# Substitutions in a minibinder against a bacterial DUF433 domain-containing protein

The target was a bacterial DUF433 domain-containing protein.

Target sequence: MRHPHIVIDPTVAHGKPCIRGTRVLVENILDLVAQGYTFDDIIRRAHPQLTKEQLADAVAYANELLRNEEVEPASARV

Starting binder sequence: SLSKKELIKIVEDLGKEYGKTDEDKKAFKGMVAAIKSGKEKDVDKAVKKLAALQDKNPDWPLEMSKIFVAIYKAIR

Folding the sequences together gives this model.
Amino acid sequence: MRHPHIVIDPTVAHGKPCIRGTRVLVENILDLVAQGYTFDDIIRRAHPQLTKEQLADAVAYANELLRNEEVEPASARV
Amino acid sequence: SLSKKELIKIVEDLGKEYGKTDEDKKAFKGMVAAIKSGKEKDVDKAVKKLAALQDKNPDWPLEMSKIFVAIYKAIR
């Protein structure tokens, strides 16, 4: 299991990717990272129920989605 | 950027709409008191309580952390 802390469940957060056992969205974690928050800051100031391992998983999951999108679109593959 | 007064009103309104149990109501009132105190450690404690309750309450807003971030900015 590549991202054991990330779940997509239609009954939780409208099916958006979130941290397992919580209602914390992966996209909200990324917004905080983009604002310059360290993982320690995220845990202290926004989501104290999370661990650094869960946060790392959220970033890695988002990077995998980005990587898959880069593979598909622009260049013809001959 | 939101002032302390604006953030207190927002948190009070959230407490009225979503605070159902005595524990919920106390947590929202605790955040109001923390904003008034202006102490980061008080806000840290209030965030801890509200974040834990959010996970238990599927009807609460998903993006409460945006309010928490705004509170930290306002008390600096």

All structures and effects described here were computed, and none was measured in an experiment.

## Leu14Trp, Leu62Asp and Glu63Asn

The first mutant combined Leu14Trp, Leu62Asp and Glu63Asn, and its predicted binding was much weaker than the starting design's. In a binder loop, Leu62 had rested against target Ala13 and Arg23, while Glu63 had grazed target Asn28. Leu14, in the binder's first helix, had no consistent contact. The mutant could not be placed reliably on the target, and no single substitution could be blamed.

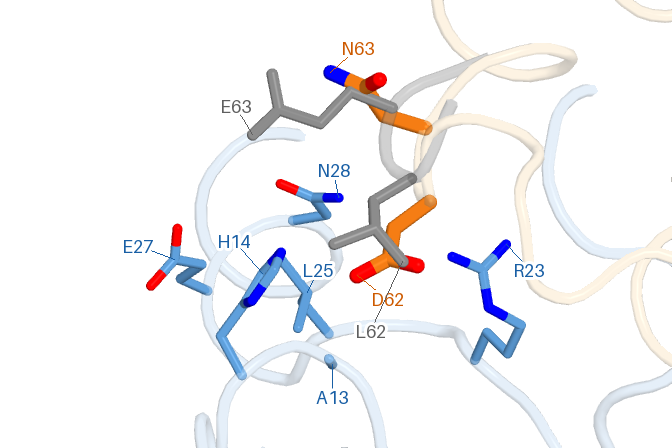
Leu62Asp and Glu63Asn overlaid on the earlier pose, with old side chains in gray, new ones in orange and target residues, including Ala13, Arg23 and Asn28, in blue. Throughout, dashed lines are the polar contacts of just the one model drawn; only those that persist from model to model count as bonds in the text.

## Glu63Asn

On its own, Glu63Asn was predicted to be highly damaging to the starting design, leaving no dependable model of the complex. It removed a negative charge and shortened the side chain, but the glutamate's faint contact with target Asn28 did not explain so large an effect.

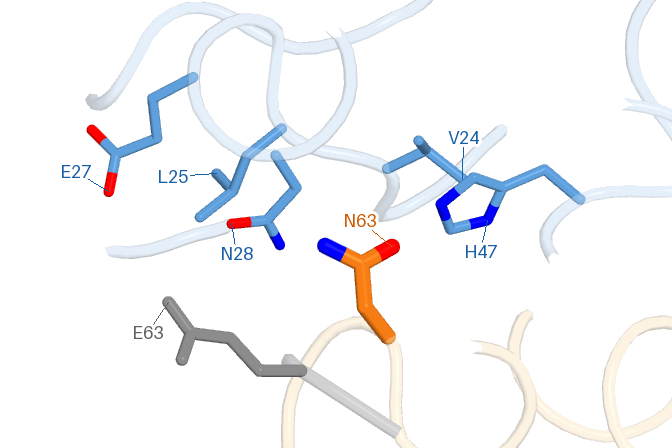
Glu63Asn overlaid on the earlier pose, near target Leu25, Glu27 and Asn28.

## Gln54Met and Phe68Ser

Pairing Gln54Met with Phe68Ser weakened predicted binding. Gln54, in the binder's third helix, had only brushed target Arg23, whereas Phe68, in the fourth, had lain against target Ala46. Trading that ring for a small polar group may have cost nonpolar packing, although the mutant's placement was uncertain and the two effects could not be separated.

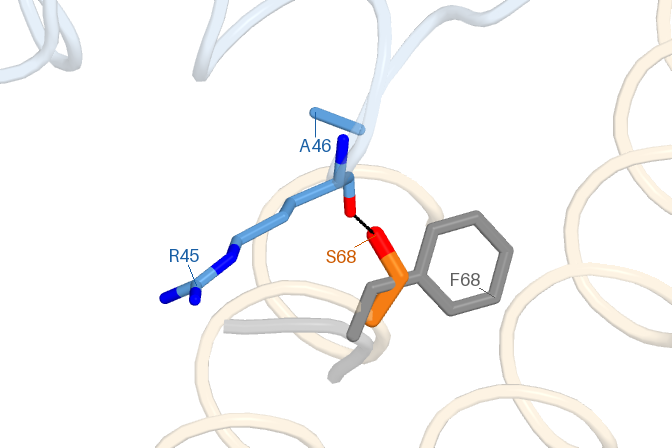
Phe68Ser beside target Arg45 and Ala46.

## Leu62Val and Glu63Asn

With Leu62Val and Glu63Asn together, predicted binding was weaker. Valine kept binder position 62 nonpolar but offered less reach toward target Ala13 and Arg23. The drop was smaller than with Glu63Asn alone, for reasons that could not be traced without a reliable structure.

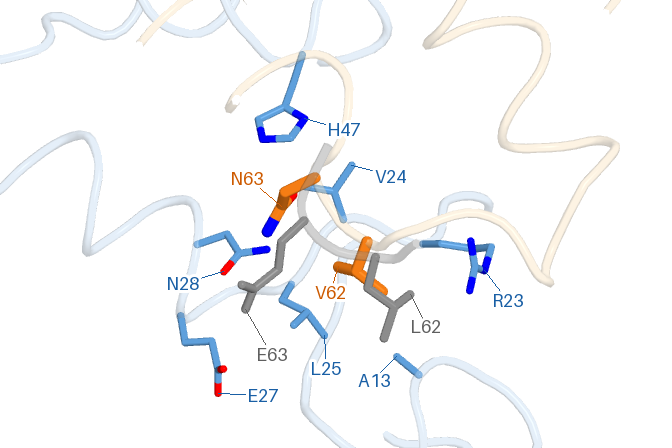
Leu62Val and Glu63Asn overlaid on the earlier pose, near target Ala13, Arg23 and Asn28.

## Gln54Phe, Leu62Asp and Arg76Gln

The combination of Gln54Phe, Leu62Asp and Arg76Gln was predicted to be tolerated, with little net change, so the starting design stayed in place. Binder Phe54 lay against target Arg23 and made a backbone hydrogen bond with it. Asp62 exchanged the leucine's packing for a salt bridge to the same arginine, and Gln76, at the binder's end, grazed target Arg45. Elsewhere, binder Asp44 stopped packing against target Arg44. Gains and losses may have cancelled out.

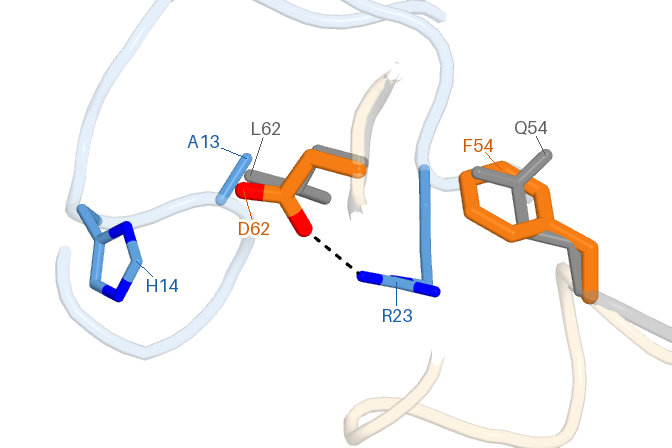
Leu62Asp and Gln54Phe with target Ala13, His14 and Arg23.

## Gln54Phe, Lys73Glu and Arg76Gln

Combining Gln54Phe, Lys73Glu and Arg76Gln made predicted binding much stronger, and this mutant became the best design so far. Where the binder's glutamine had only skimmed target Arg23, Phe54 packed against it and added a backbone hydrogen bond, this time with Leu62 retained. An aromatic ring suits arginine, whose flat charged group and hydrocarbon stem both offer surfaces to lie against.

Binder position 73 shifted its light contact from target Gln35 to Tyr37, Gln76 brushed target Arg45, and binder Val69 lost its packing against target Tyr37. Phe54 made the clearest new contacts, but its share of the gain was not isolated. All three substitutions were carried forward.

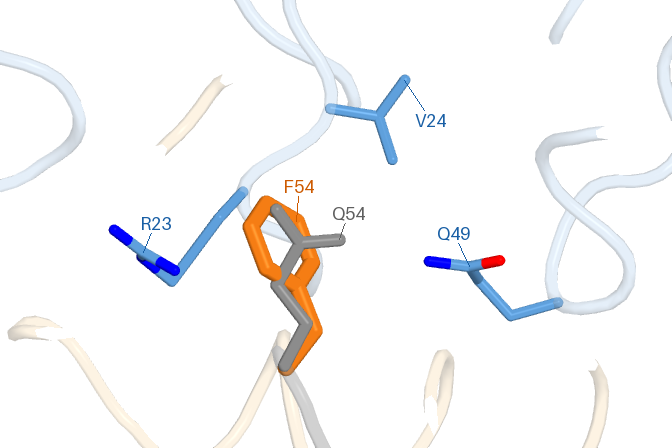
Gln54Phe with target Arg23, Val24 and Gln49.

## Lys48Leu

Lys48Leu was predicted to be damaging to the new best design so far. From the binder's third helix, both lysine and leucine leaned on target Pro48, so the contact changes lay elsewhere. Binder Val69 gained packing against target Tyr37 and Ala46, as did binder Tyr72 against target Arg44. Packing was lost between binder Asp55 and target Gln49, and between binder Ser65 and target Ala46. This suggested a small, unfavorable shift in how the helices sat.

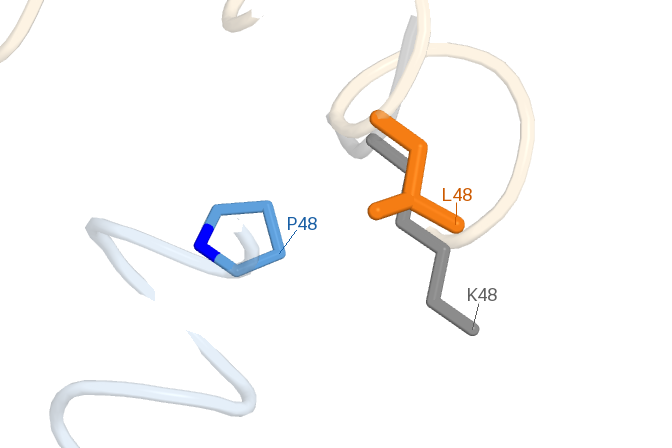
Lys48Leu next to target Pro48.

## Lys48Phe and Tyr72Asp

Predicted binding was far weaker with Lys48Phe and Tyr72Asp. Binder Lys48 had met target Pro48, while Tyr72, in the fourth helix, had lain along target Arg45 and hydrogen-bonded to the backbone of target Arg44. Aspartate might seem a natural partner for arginines, but it lacks tyrosine's reach and broad face. The complex was too uncertain to show which substitution mattered more.

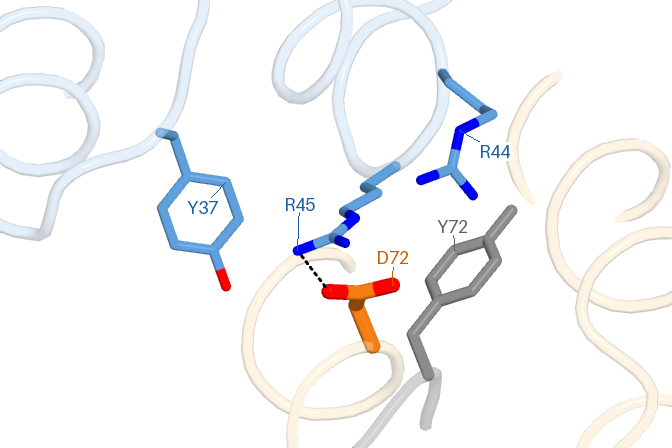
Tyr72Asp among target Tyr37, Arg44 and Arg45.

## Phe54Asn, Asp55Met and Pro58Gly

Together, Phe54Asn, Asp55Met and Pro58Gly were predicted to be severely damaging. All three original binder residues had made hydrogen bonds involving backbone atoms with target Arg23, and Asp55 had also packed against target Thr22 and hydrogen-bonded to target Gln49. Removing a ring and a carboxylate while loosening the loop with glycine plausibly disrupted this network, though no trustworthy arrangement emerged to confirm it.

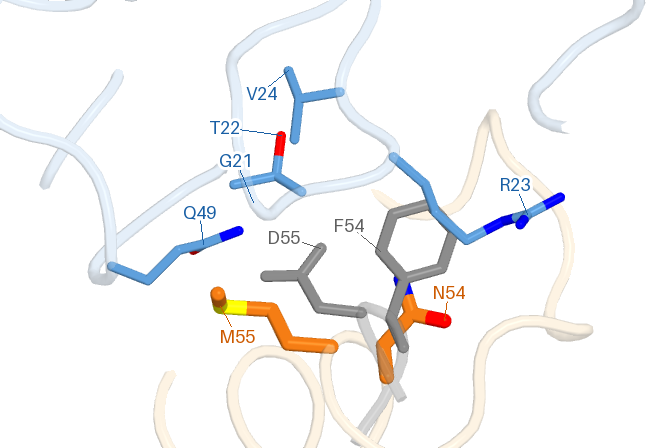
Asp55Met and Phe54Asn with target Thr22, Arg23 and Gln49.

## Glu63Asn in the Phe54, Glu73 and Gln76 background

Made in the best design so far, Glu63Asn was predicted to be advantageous and was carried forward. Like the glutamate, binder Asn63 only grazed target Asn28. Binder Val69 regained its packing against target Tyr37, while binder Asp55 lost its packing against target Gln49.

The same substitution had been highly damaging in the predictions for the starting design. These modest contact changes did not explain the reversal, but the comparison showed that a substitution's computed effect can depend on the rest of the sequence.

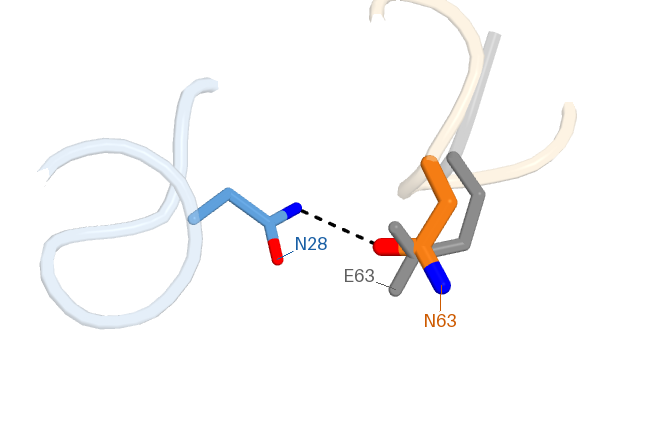
Glu63Asn beside target Asn28.

## Trp60Tyr and Ser65Leu

The mutant carrying Trp60Tyr and Ser65Leu had much weaker predicted binding. Trp60, in the binder's loop, had made a backbone hydrogen bond to target Arg23, and Ser65, in the fourth helix, had fitted against target Ala46 and His47. Leucine may have crowded that spot, but with the binder's position unresolved, either substitution could have been responsible.

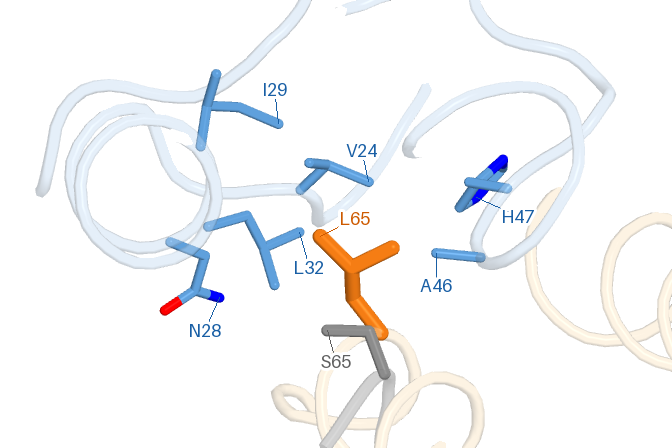
Ser65Leu among target Asn28, Leu32, Ala46 and His47.

## Trp60Tyr

Trp60Tyr alone was enough to weaken predicted binding greatly. Tyrosine kept the backbone hydrogen bond to target Arg23, yet binder Phe54 no longer packed against that arginine. Binder Leu62 also lost its packing against target Leu25 and its backbone hydrogen bond to target Asn28. The larger tryptophan ring probably supported the loop in a shape that let its neighbors reach the target.

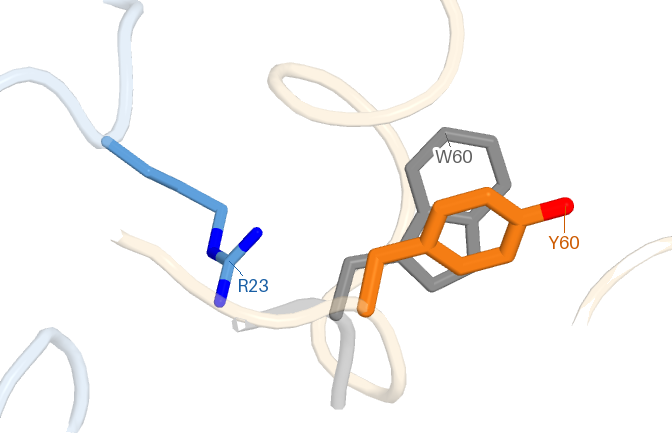
Trp60Tyr near target Arg23.

## Phe54Leu, Leu62Glu and Tyr72Ala

A large loss of predicted binding followed Phe54Leu, Leu62Glu and Tyr72Ala. Binder Phe54 had covered target Arg23 and Val24, binder Leu62 had nestled against target Ala13, Arg23 and Leu25, and binder Tyr72 had rested on target Arg45. The mutant had no well-defined placement, perhaps because packing was disturbed in several places at once.

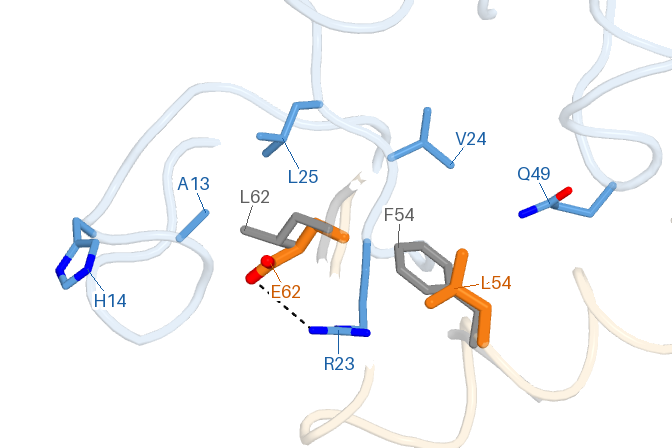
Leu62Glu and Phe54Leu with target Ala13, Arg23, Val24 and Leu25.

## Phe68Asp

Phe68Asp was predicted to be very damaging. The binder's phenylalanine had sat against target Ala46, whose methyl group cannot compensate a charge for the water it sheds on burial. Although target Arg45 was nearby, this position seemed to prefer nonpolar bulk to an acid. The aspartate's own contacts could not be modelled reliably.

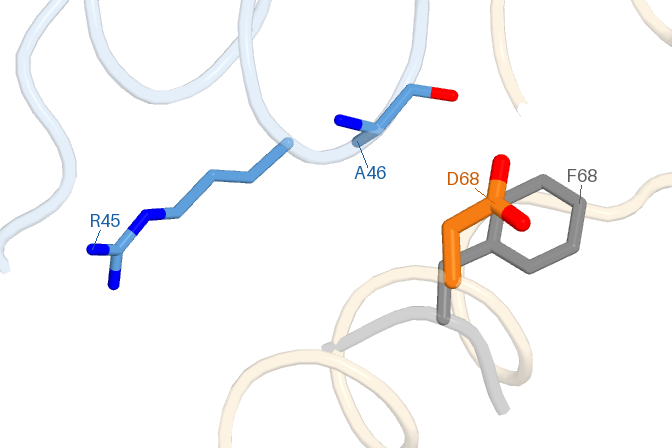
Phe68Asp beside target Arg45 and Ala46.

## Phe54Ser

With Phe54Ser, predicted binding became weaker. Serine retained the backbone hydrogen bond to target Arg23 and added one from its side chain, but gave up the ring's packing against target Arg23 and Val24. Binder Asn63 settled against target Asn28, while binder Leu62 lost its contacts with target Leu25 and Asn28. Extra hydrogen bonding apparently did not make up for the aromatic surface.

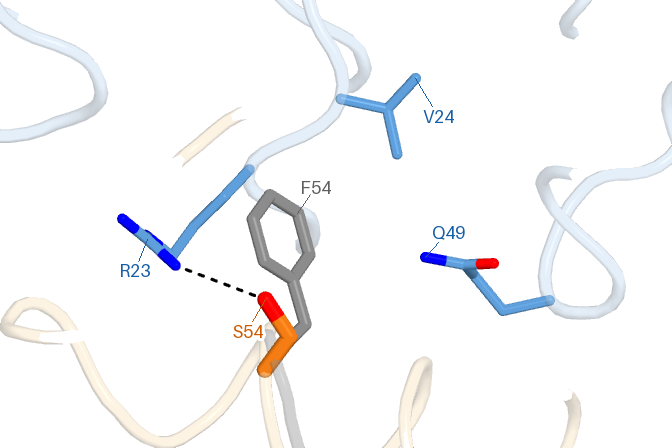
Phe54Ser with target Arg23, Val24 and Gln49.

## Phe54Lys and Leu62Ser

Phe54Lys with Leu62Ser sharply weakened predicted binding. Both replaced binder residues had supplied nonpolar surface around target Arg23. Lysine may have been repelled by the arginine, and serine was probably too small to stand in for leucine, but the modelled complex was too doubtful to check either idea.

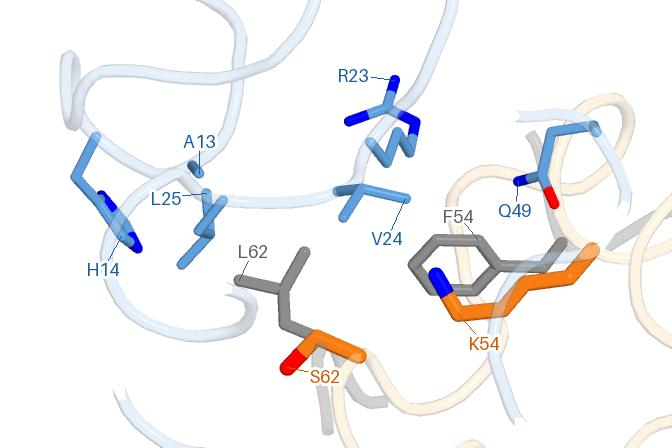
Leu62Ser and Phe54Lys with target Ala13, Arg23, Val24 and Leu25.

## Val47Pro, Phe54Ile and Asp55Pro

The trio of Val47Pro, Phe54Ile and Asp55Pro was predicted to be strongly damaging. All lay in the binder's third helix, where Val47 had met target Pro48 and the other two had engaged the target loop around Arg23. Proline lacks the backbone hydrogen that helical bonding needs, so the helix may have been distorted as well as stripped of contacts. No convincing bound arrangement was found.

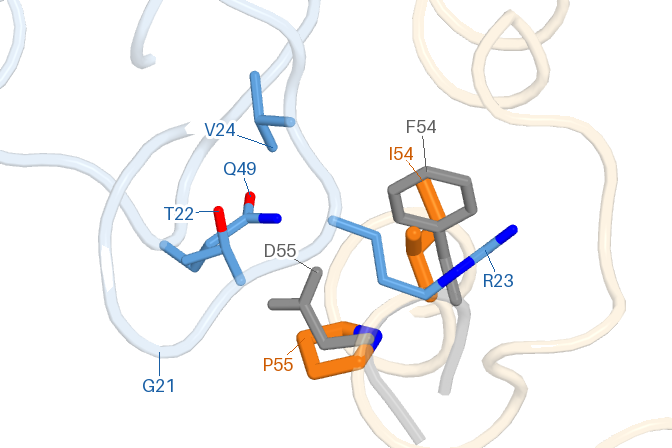
Asp55Pro and Phe54Ile overlaid on the earlier pose, near target Thr22, Arg23 and Gln49.

## Phe54Leu and Leu62Ser

Predicted binding was much weaker for Phe54Leu plus Leu62Ser. Leucine kept binder position 54 nonpolar but offered target Arg23 no flat ring, and serine removed the bulk that had reached target Ala13 and Leu25. The placement was again uncertain, but the result suggested that the similar loss with Phe54Lys and Leu62Ser need not have come from charge repulsion.

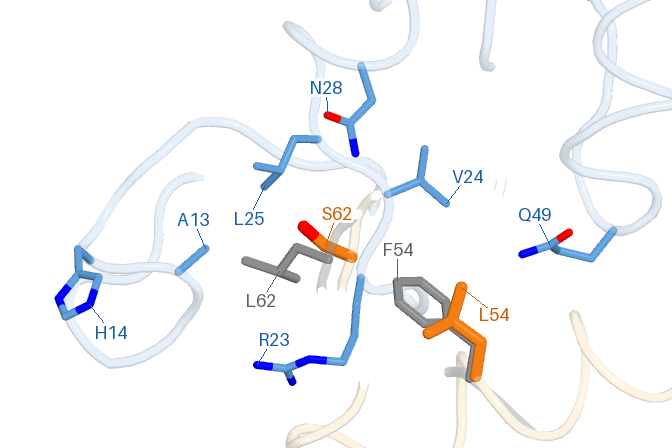
Leu62Ser and Phe54Leu with target Ala13, Arg23, Leu25 and Asn28.

## Pro58Glu and Phe68Trp

Pro58Glu and Phe68Trp together gave stronger predicted binding, and both were kept. Binder Glu58 preserved the backbone hydrogen bond to target Arg23, while Trp68 only brushed target Arg45 and Ala46, in place of phenylalanine's closer packing against the alanine. Binder Glu73 gained a hydrogen bond to target Tyr37, and binder Glu40 lost its salt bridge to target Arg45. A negative charge near target Arg23 may have helped, but the contacts did not clearly explain the gain, and neither substitution was tested alone.

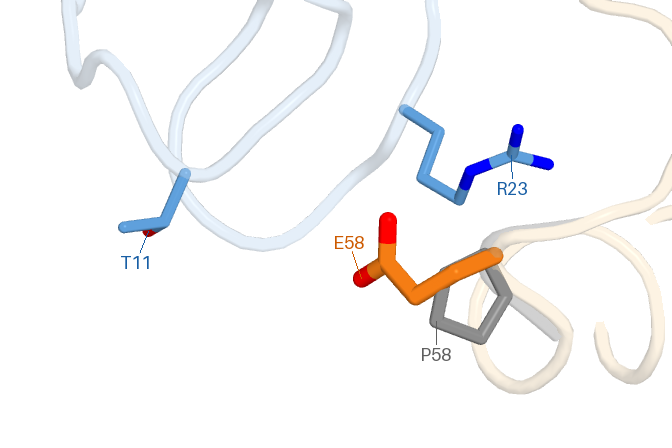
Pro58Glu near target Thr11 and Arg23.

## What this target wants from a binder

The best design overall carried Gln54Phe, Pro58Glu, Glu63Asn, Phe68Trp, Lys73Glu and Arg76Gln. Its predicted binding was much stronger than the starting design's, and its interface was modelled with confidence.

Final binder sequence: SLSKKELIKIVEDLGKEYGKTDEDKKAFKGMVAAIKSGKEKDVDKAVKKLAALFDKNEDWPLNMSKIWVAIYEAIQ

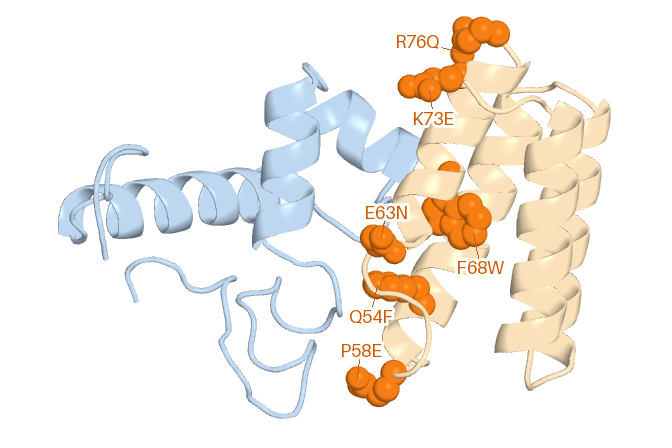
The whole final complex, with the target in pale blue, the binder in pale orange and side chains that differ from the start as orange spheres.

The predictions favored a binder that surrounded target Arg23, with an aromatic ring at binder position 54, leucine at 62 and backbone hydrogen bonds from the loop between them. Binder Asp55 added hydrogen bonds to the arginine's backbone and to target Gln49. Tryptophan was strongly preferred to tyrosine at binder position 60, probably for structural support, while asparagine at 63 helped only once Phe54, Glu73 and Gln76 were present.

The binder's third and fourth helices carried most of the remaining interface. Its acidic Glu40 and Asp44 paired with target Arg44, and its Val47, Lys48 and Ala51 gathered around target Pro48. The favored fourth helix had a small serine at 65 by target Ala46 and His47, aromatic residues at 68 and 72 near target Arg45, and Val69 and Glu73 facing target Tyr37.

On the binder, the predictions disfavored serine at 54, leucine at 48 and aspartate at 68, as well as combinations that put prolines in the third helix, serine at 62 or small residues at 72. Despite the target's arginines, no mutant that traded a large packing side chain for an acid improved predicted binding, so the results favored keeping aromatic and nonpolar surface against them.